The target is S-adenosylmethionine decarboxylase, an enzyme of polyamine biosynthesis. The site is mostly a face of β-strands, with aromatic and aliphatic side chains interspersed with charged ones and bordered by loops.

Target sequence: MKNIAPEIFRQRLMVEGFYTITVTREKLDTYLRELAQHLELKIYGDPIIFSPASGMGKEENQGFDAFVPLIDSGISAYVWSAHKFFSIVIYTCKGFDEGKAIAYTKDFFKTTVDVEMMSF

The starting design is a 70-residue minibinder that lays two helices across this face.

Starting sequence: GLVFDEEAASARFEAFLEKLLPLLKQQYKEKGKSDAESEQLAERMVEQMRENHRLLMEAIRRRLAAEAAQ

None of these binders has been made or assayed, so all structures and binding outcomes are predictions. Each variant is built on the reference, the best design so far, and compared with it. All substitutions are in the binder.

## Variant 1: M45E + N52F

True or false: with M45E + N52F, the binder falls behind the reference? True, it is predicted to bind far less well. In the reference's second helix, Met45 rests on target Phe67 and Ser73, while Asn52 hydrogen-bonds to target Arg12. The variant has no reliable docked position. A charge beside a phenyl ring or a bulky ring replacing a small amide could each be responsible.

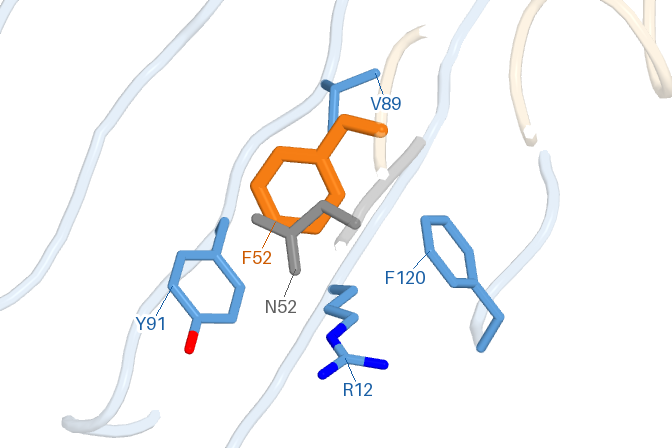
N52F near target Arg12, Val89, Tyr91 and Phe120, with the old side chain gray, the new one orange and target residues blue. Dashes in these pictures mark polar contacts in a single prediction; a bond that most other predictions lack is treated as absent in the text.

## Variant 2: F16V + N52T

Can you assess whether F16V + N52T damages binding? It doesn't; predicted binding is stable. Phe16, in the first helix, spreads over target Phe50, Asp65, Ala66, Phe67 and Tyr78, whereas valine reaches only Asp65. Thr52 gives up the hydrogen bond to target Arg12 but touches Tyr91 and Phe120. The contacts do not explain why these losses matter so little. The reference stays.

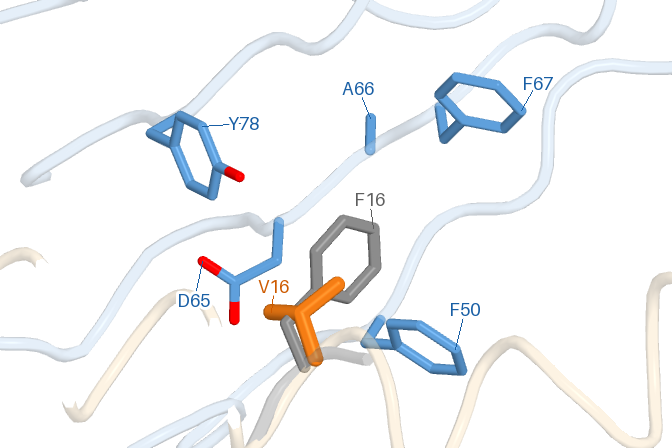
F16V beside target Phe50, Asp65, Phe67 and Tyr78.

## Variant 3: K19N + I60A

Does K19N + I60A cost us anything? No, modelled binding holds, and the reference is unchanged. In the first helix, Asn19 lies against target Phe50 as lysine did. In the second, Ala60 loses isoleucine's contact with target Met118, perhaps tolerably because binder Ala59 and Arg63 also cover that methionine.

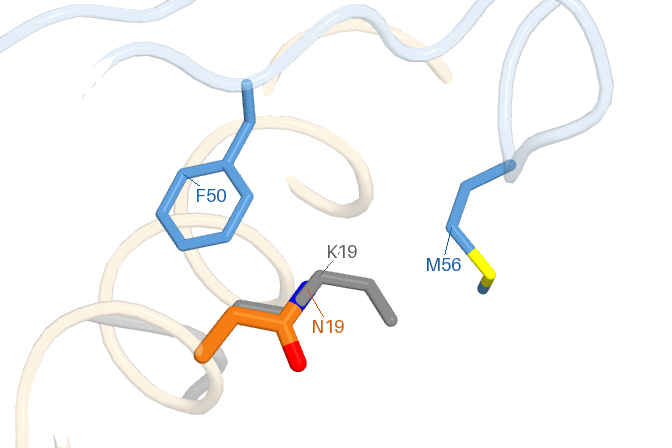
K19N with target Phe50 and Met56.

## Variant 4: R12Q + Q27R

If we introduce R12Q + Q27R, should we expect improvement? No, expect a steep decline. In the first helix, binder Arg12 forms a salt bridge with target Asp65, hydrogen-bonds to the backbone of Phe64 and Val79, and leans on Trp80. Shorter, neutral glutamine manages only a hydrogen bond to Asp65. Arg27 preserves Gln27's bond to the target's Asp46 backbone, so the dismantled network at position 12 is the likelier cause.

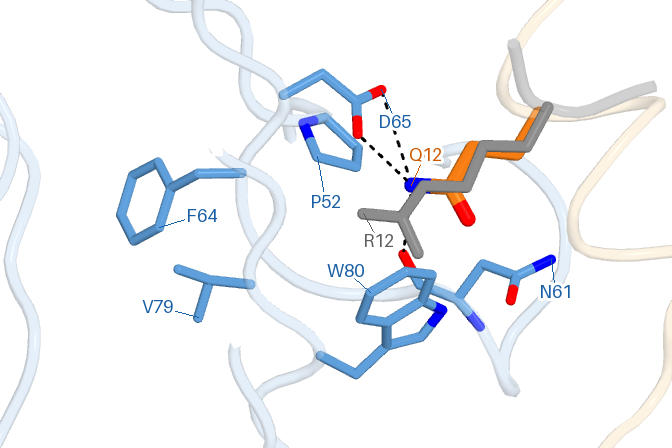
R12Q among target Phe64, Asp65, Val79 and Trp80.

## Variant 5: R12F + R62W

True or false: R12F + R62W leaves the binder weaker than the reference? True, predicted binding is much weaker. Phe12 touches target Asp65 and Tyr78 but offers neither charge nor hydrogen-bond donors. Arg62, in the second helix, only grazed target Met1, and tryptophan finds no lasting partner. Suspicion again falls on the loss of binder Arg12.

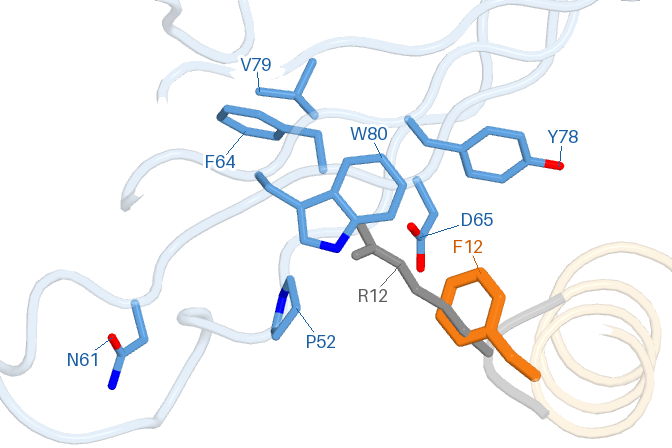
R12F near target Asp65, Tyr78, Val79 and Trp80.

## Variant 6: M49F + E58V

Would you judge that M49F + E58V harms binding? It does; modelled binding suffers badly. Both sit in the second helix. Phe49 meets target Phe67 as methionine did, Val58 drops a marginal contact with target Met1, and binder Gln48 loses its hydrogen bond to target Tyr91. That bond also vanished harmlessly in variant 2, so the contacts explain little. A rigid ring may fit worse than flexible methionine.

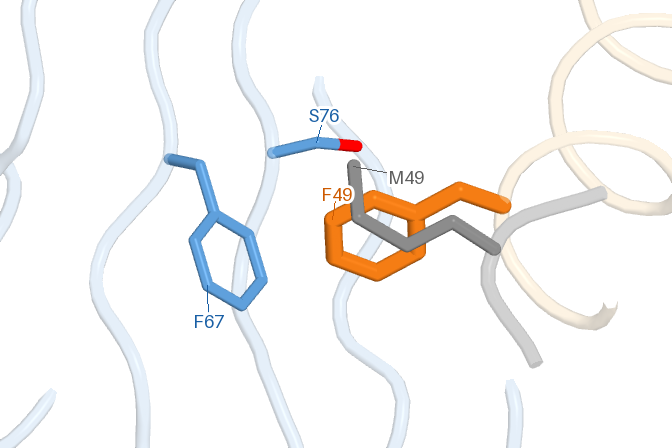
M49F beside target Phe67 and Ser76.

## Variant 7: F16M + K19R

Is there a binding cost to F16M + K19R? No, predicted binding holds, and we keep the reference. Met16 retains target Phe50, Asp65 and Tyr78 but loses Ala66 and Phe67. Arg19 stays on target Phe50 and adds a hydrogen bond to the Ser51 backbone. A loss and a gain may cancel, or both may be minor.

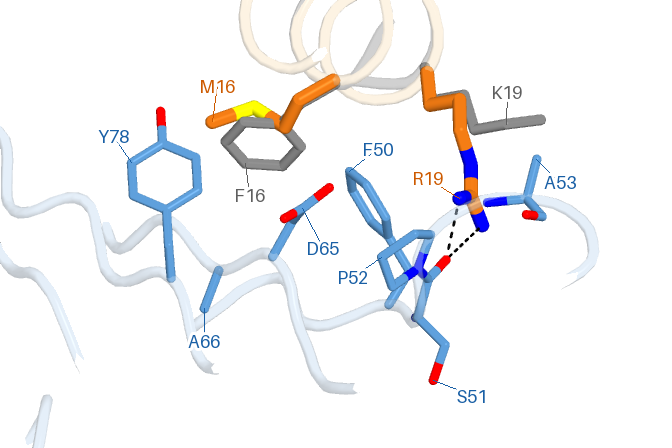
F16M + K19R around target Phe50, Ser51, Asp65 and Tyr78.

## Variant 8: L2Q + N52H

Should we expect L2Q + N52H to improve the binder? No, expect a decline. In the N-terminal loop, Leu2 lies on target Phe85, whereas polar glutamine touches His83 instead. His52 keeps the hydrogen bond to target Arg12 and adds contacts with Val89 and Phe120, but the binder shifts, and its Phe16 leaves target Phe67. The larger ring may be nudging the helices out of place.

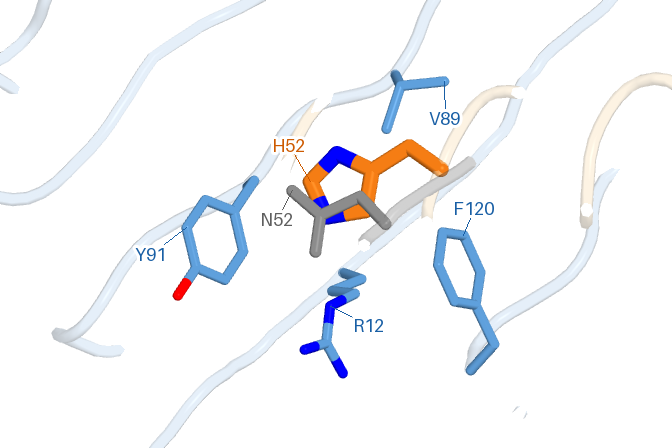
N52H among target Arg12, Val89, Tyr91 and Phe120.

## Variant 9: V3P + K19R

True or false: with V3P + K19R, the binder no longer matches the reference? False; it is predicted to bind better, and becomes the new reference. Neither valine nor proline at loop position 3 touches the target steadily, and Arg19 lies on target Phe50 as lysine did. Contacts do not account for the gain. Proline may stiffen the loop carrying binder Leu2, though its effect is not isolated.

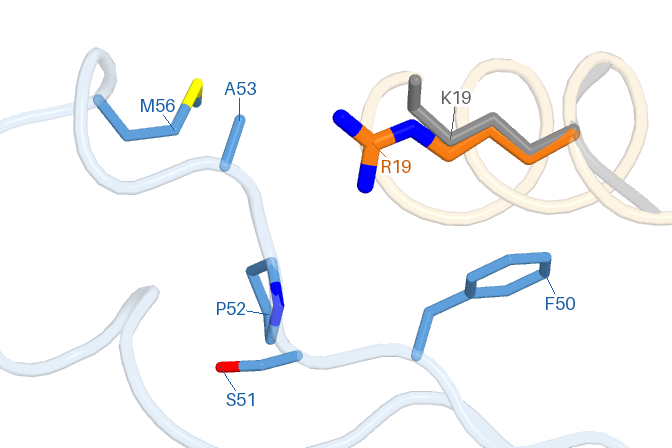
K19R near target Phe50, Ser51 and Pro52.

## Variant 10: L20F + Q27H

Can you assess whether L20F + Q27H damages binding? It does, severely, in the prediction. In the reference's first helix, Leu20 fits against target Ile48 and Phe67, while Gln27 touches Gly45 and Ile48 and hydrogen-bonds to the Asp46 backbone. The variant settles into no trustworthy binding position. Phenylalanine may overfill the space, or histidine may fail to reach the backbone.

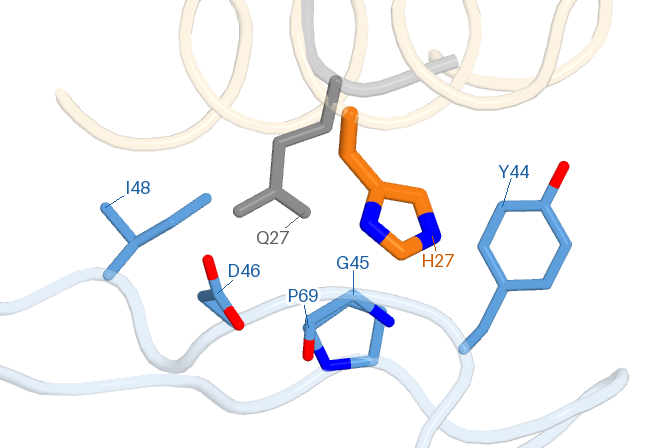
Q27H, with the variant overlaid on the earlier design's pose, near target Gly45, Asp46 and Ile48.

## Variant 11: K33F + R63M

Does K33F + R63M cost us anything? Yes, a great deal of predicted binding is lost. Arg63, late in the second helix, forms a salt bridge with target Glu116, hydrogen-bonds to the Met117 backbone and lies on Met118. Methionine keeps only the last contact. Phe33, in the loop between the helices, touches target Tyr44 more fully than lysine did, but this seems a poor exchange for a polar anchor.

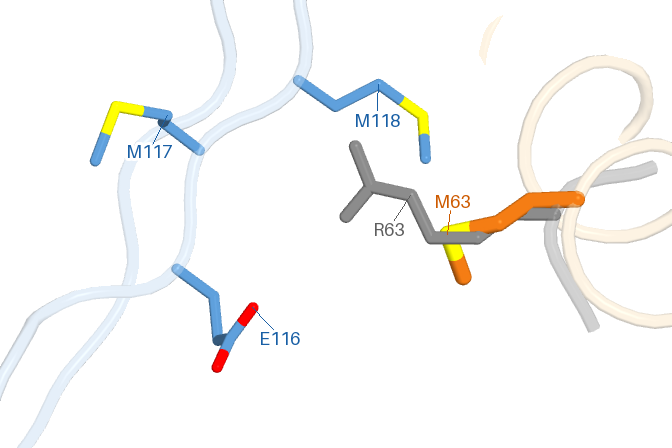
R63M beside target Glu116, Met117 and Met118.

## Variant 12: K31H + A59M

If we introduce K31H + A59M, should the binder improve? No, expect a large decline. Near the end of the first helix, His31 preserves lysine's packing and backbone hydrogen bond with target Tyr44. In the second helix, Met59 keeps alanine's contact with target Met118 and adds Met1. No lost contact explains the result; methionine may crowd a close approach, or histidine may substitute imperfectly.

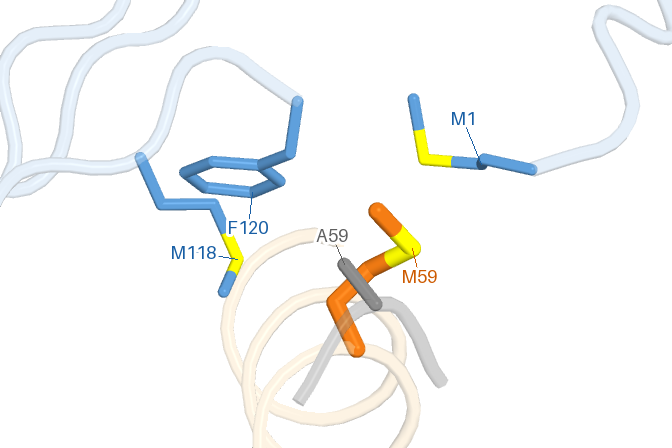
A59M near target Met1, Met118 and Phe120.

## Variant 13: E7P + L23A

True or false: E7P + L23A makes the binder worse than the reference? False; modelled binding improves, and this becomes the reference, with Pro3 and Arg19 carried along. Position 7, early in the first helix, has no steady target contact before or after. Ala23 keeps leucine's contact with target Ile48 but loses Phe50. The contacts reveal no reason for the gain. Proline may favor the helix's first turn, or alanine may allow closer seating.

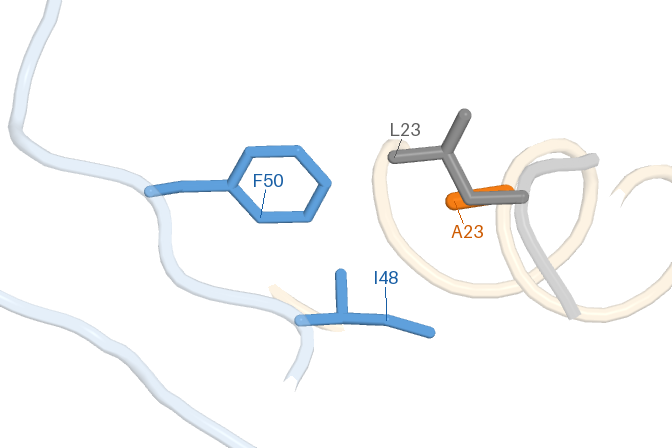
L23A beside target Ile48 and Phe50.

## Variant 14: K33L + L56I

Would you judge that K33L + L56I harms binding? It does; predicted binding drops sharply. Leu33 merely brushes target Tyr44, like lysine. In the second helix, Ile56 retains leucine's contacts with target Met14 and Phe120 and adds Val89, but binder Ile60 comes off target Met118 and binder Leu2 off target His83. Isoleucine's branch near the backbone may disturb how the helix sits.

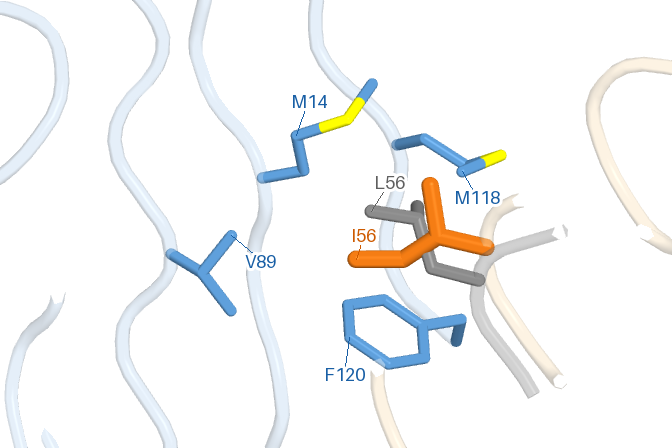
L56I among target Met14, Val89, Met118 and Phe120.

## Variant 15: F16L + E47H

Is there a binding cost to F16L + E47H? Yes, modelled binding falls. Leu16 loses target Ala66 and Phe67, and His47, in the second helix, loses glutamate's contact with target Met1. Methionine at 16 gave up the same contacts without a net penalty, so position 47 may contribute, although the two variants have different backgrounds.

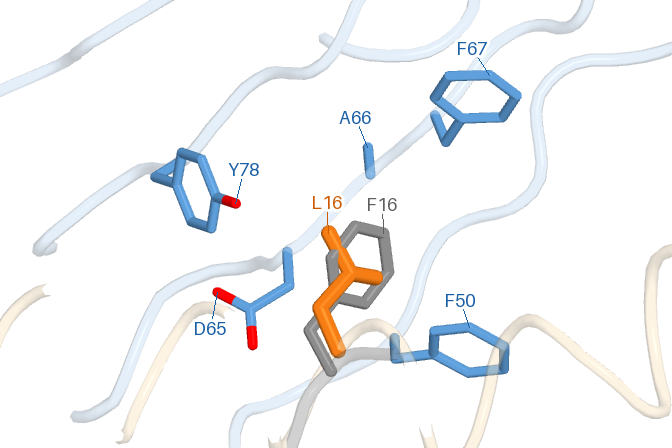
F16L near target Phe50, Asp65, Phe67 and Tyr78.

## Variant 16: Y28L + K33M

Should we expect Y28L + K33M to improve the binder? No, expect no meaningful change; the reference stands. In the first helix, Leu28 loses tyrosine's contact with target Tyr44, which Met33 only grazes, and binder Lys31 loses its backbone hydrogen bond there. New contacts may compensate: binder Leu41 reaches target Tyr44, and binder Met45 reaches target Pro69.

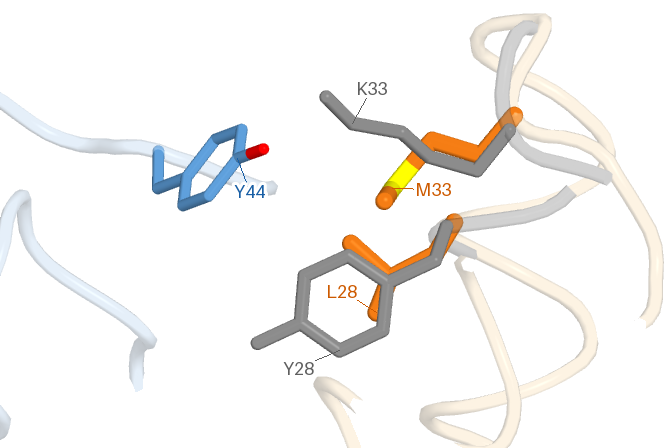
Y28L + K33M around target Tyr44.

## Variant 17: K31E + N52L

True or false: with K31E + N52L, the binder falls behind the reference? True, it is predicted to bind less well. Glu31 cannot donate lysine's hydrogen bond and scarcely meets target Tyr44. Leu52 touches target Arg12, Val89, Tyr91 and Phe120 but forms no hydrogen bond. Both bonds have been lost before without harm, so leucine's bulk or the charge reversal at 31 may matter more.

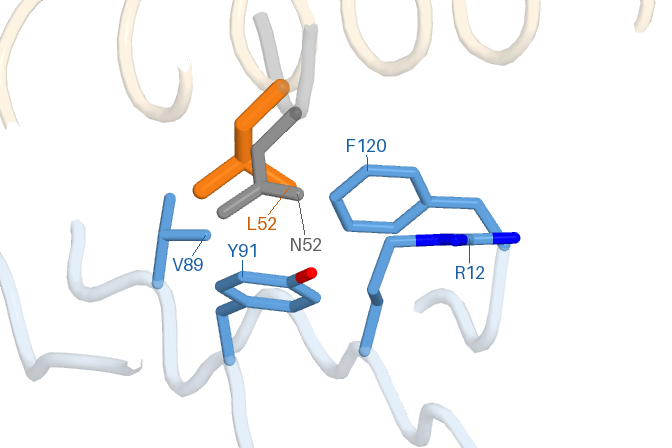
N52L among target Arg12, Val89, Tyr91 and Phe120.

## What this target wants

The best design is variant 13, carrying V3P + E7P + K19R + L23A. It is predicted to bind far better than the start, with a confidently modelled interface.

Final sequence: GLPFDEPAASARFEAFLERLLPALKQQYKEKGKSDAESEQLAERMVEQMRENHRLLMEAIRRRLAAEAAQ

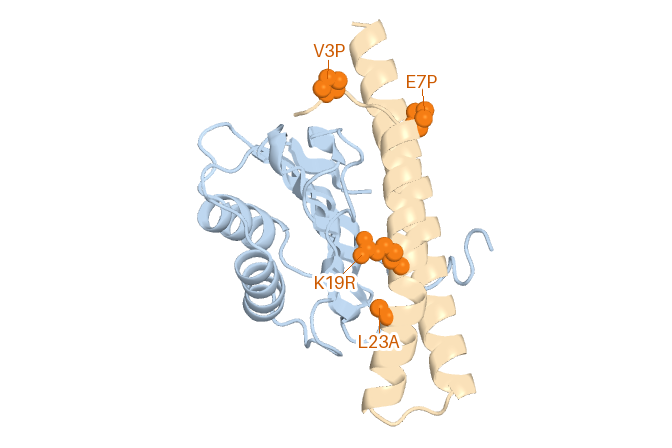
The final complex, with the target pale blue, the binder pale orange and side chains that differ from the start as orange spheres.

Because substitutions came in pairs, preferences at single positions remain inferences. The predictions favor two arginine anchors on the binder: Arg12 at target Asp65 and the nearby backbone, and Arg63 at target Glu116 and Met117. Every variant lacking either fares far worse.

Between them, the predictions favor moderately sized hydrophobic side chains: binder Leu20, Leu24, Met45 and Met49 around target Ile48 and Phe67, and binder Leu56 on target Met14 and Phe120. Binder Phe16 covers a broad patch, though valine and methionine are tolerated in the pairs tried. Binder Gln27 and Lys31 supply hydrogen bonds to the target's Tyr44–Asp46 backbone.

Small side chains appear to suit binder positions 23 and 59, with compact, polar asparagine or threonine at 52. The prolines at 3 and 7, which make no steady target contact, are worth keeping along with Arg19.

The predictions argue against extra bulk at binder positions 20, 49, 52 and 59, a charge at 45, and isoleucine at 56. On this surface, added contacts often accompany weaker predicted binding, so a good fit appears to matter more than touching more residues.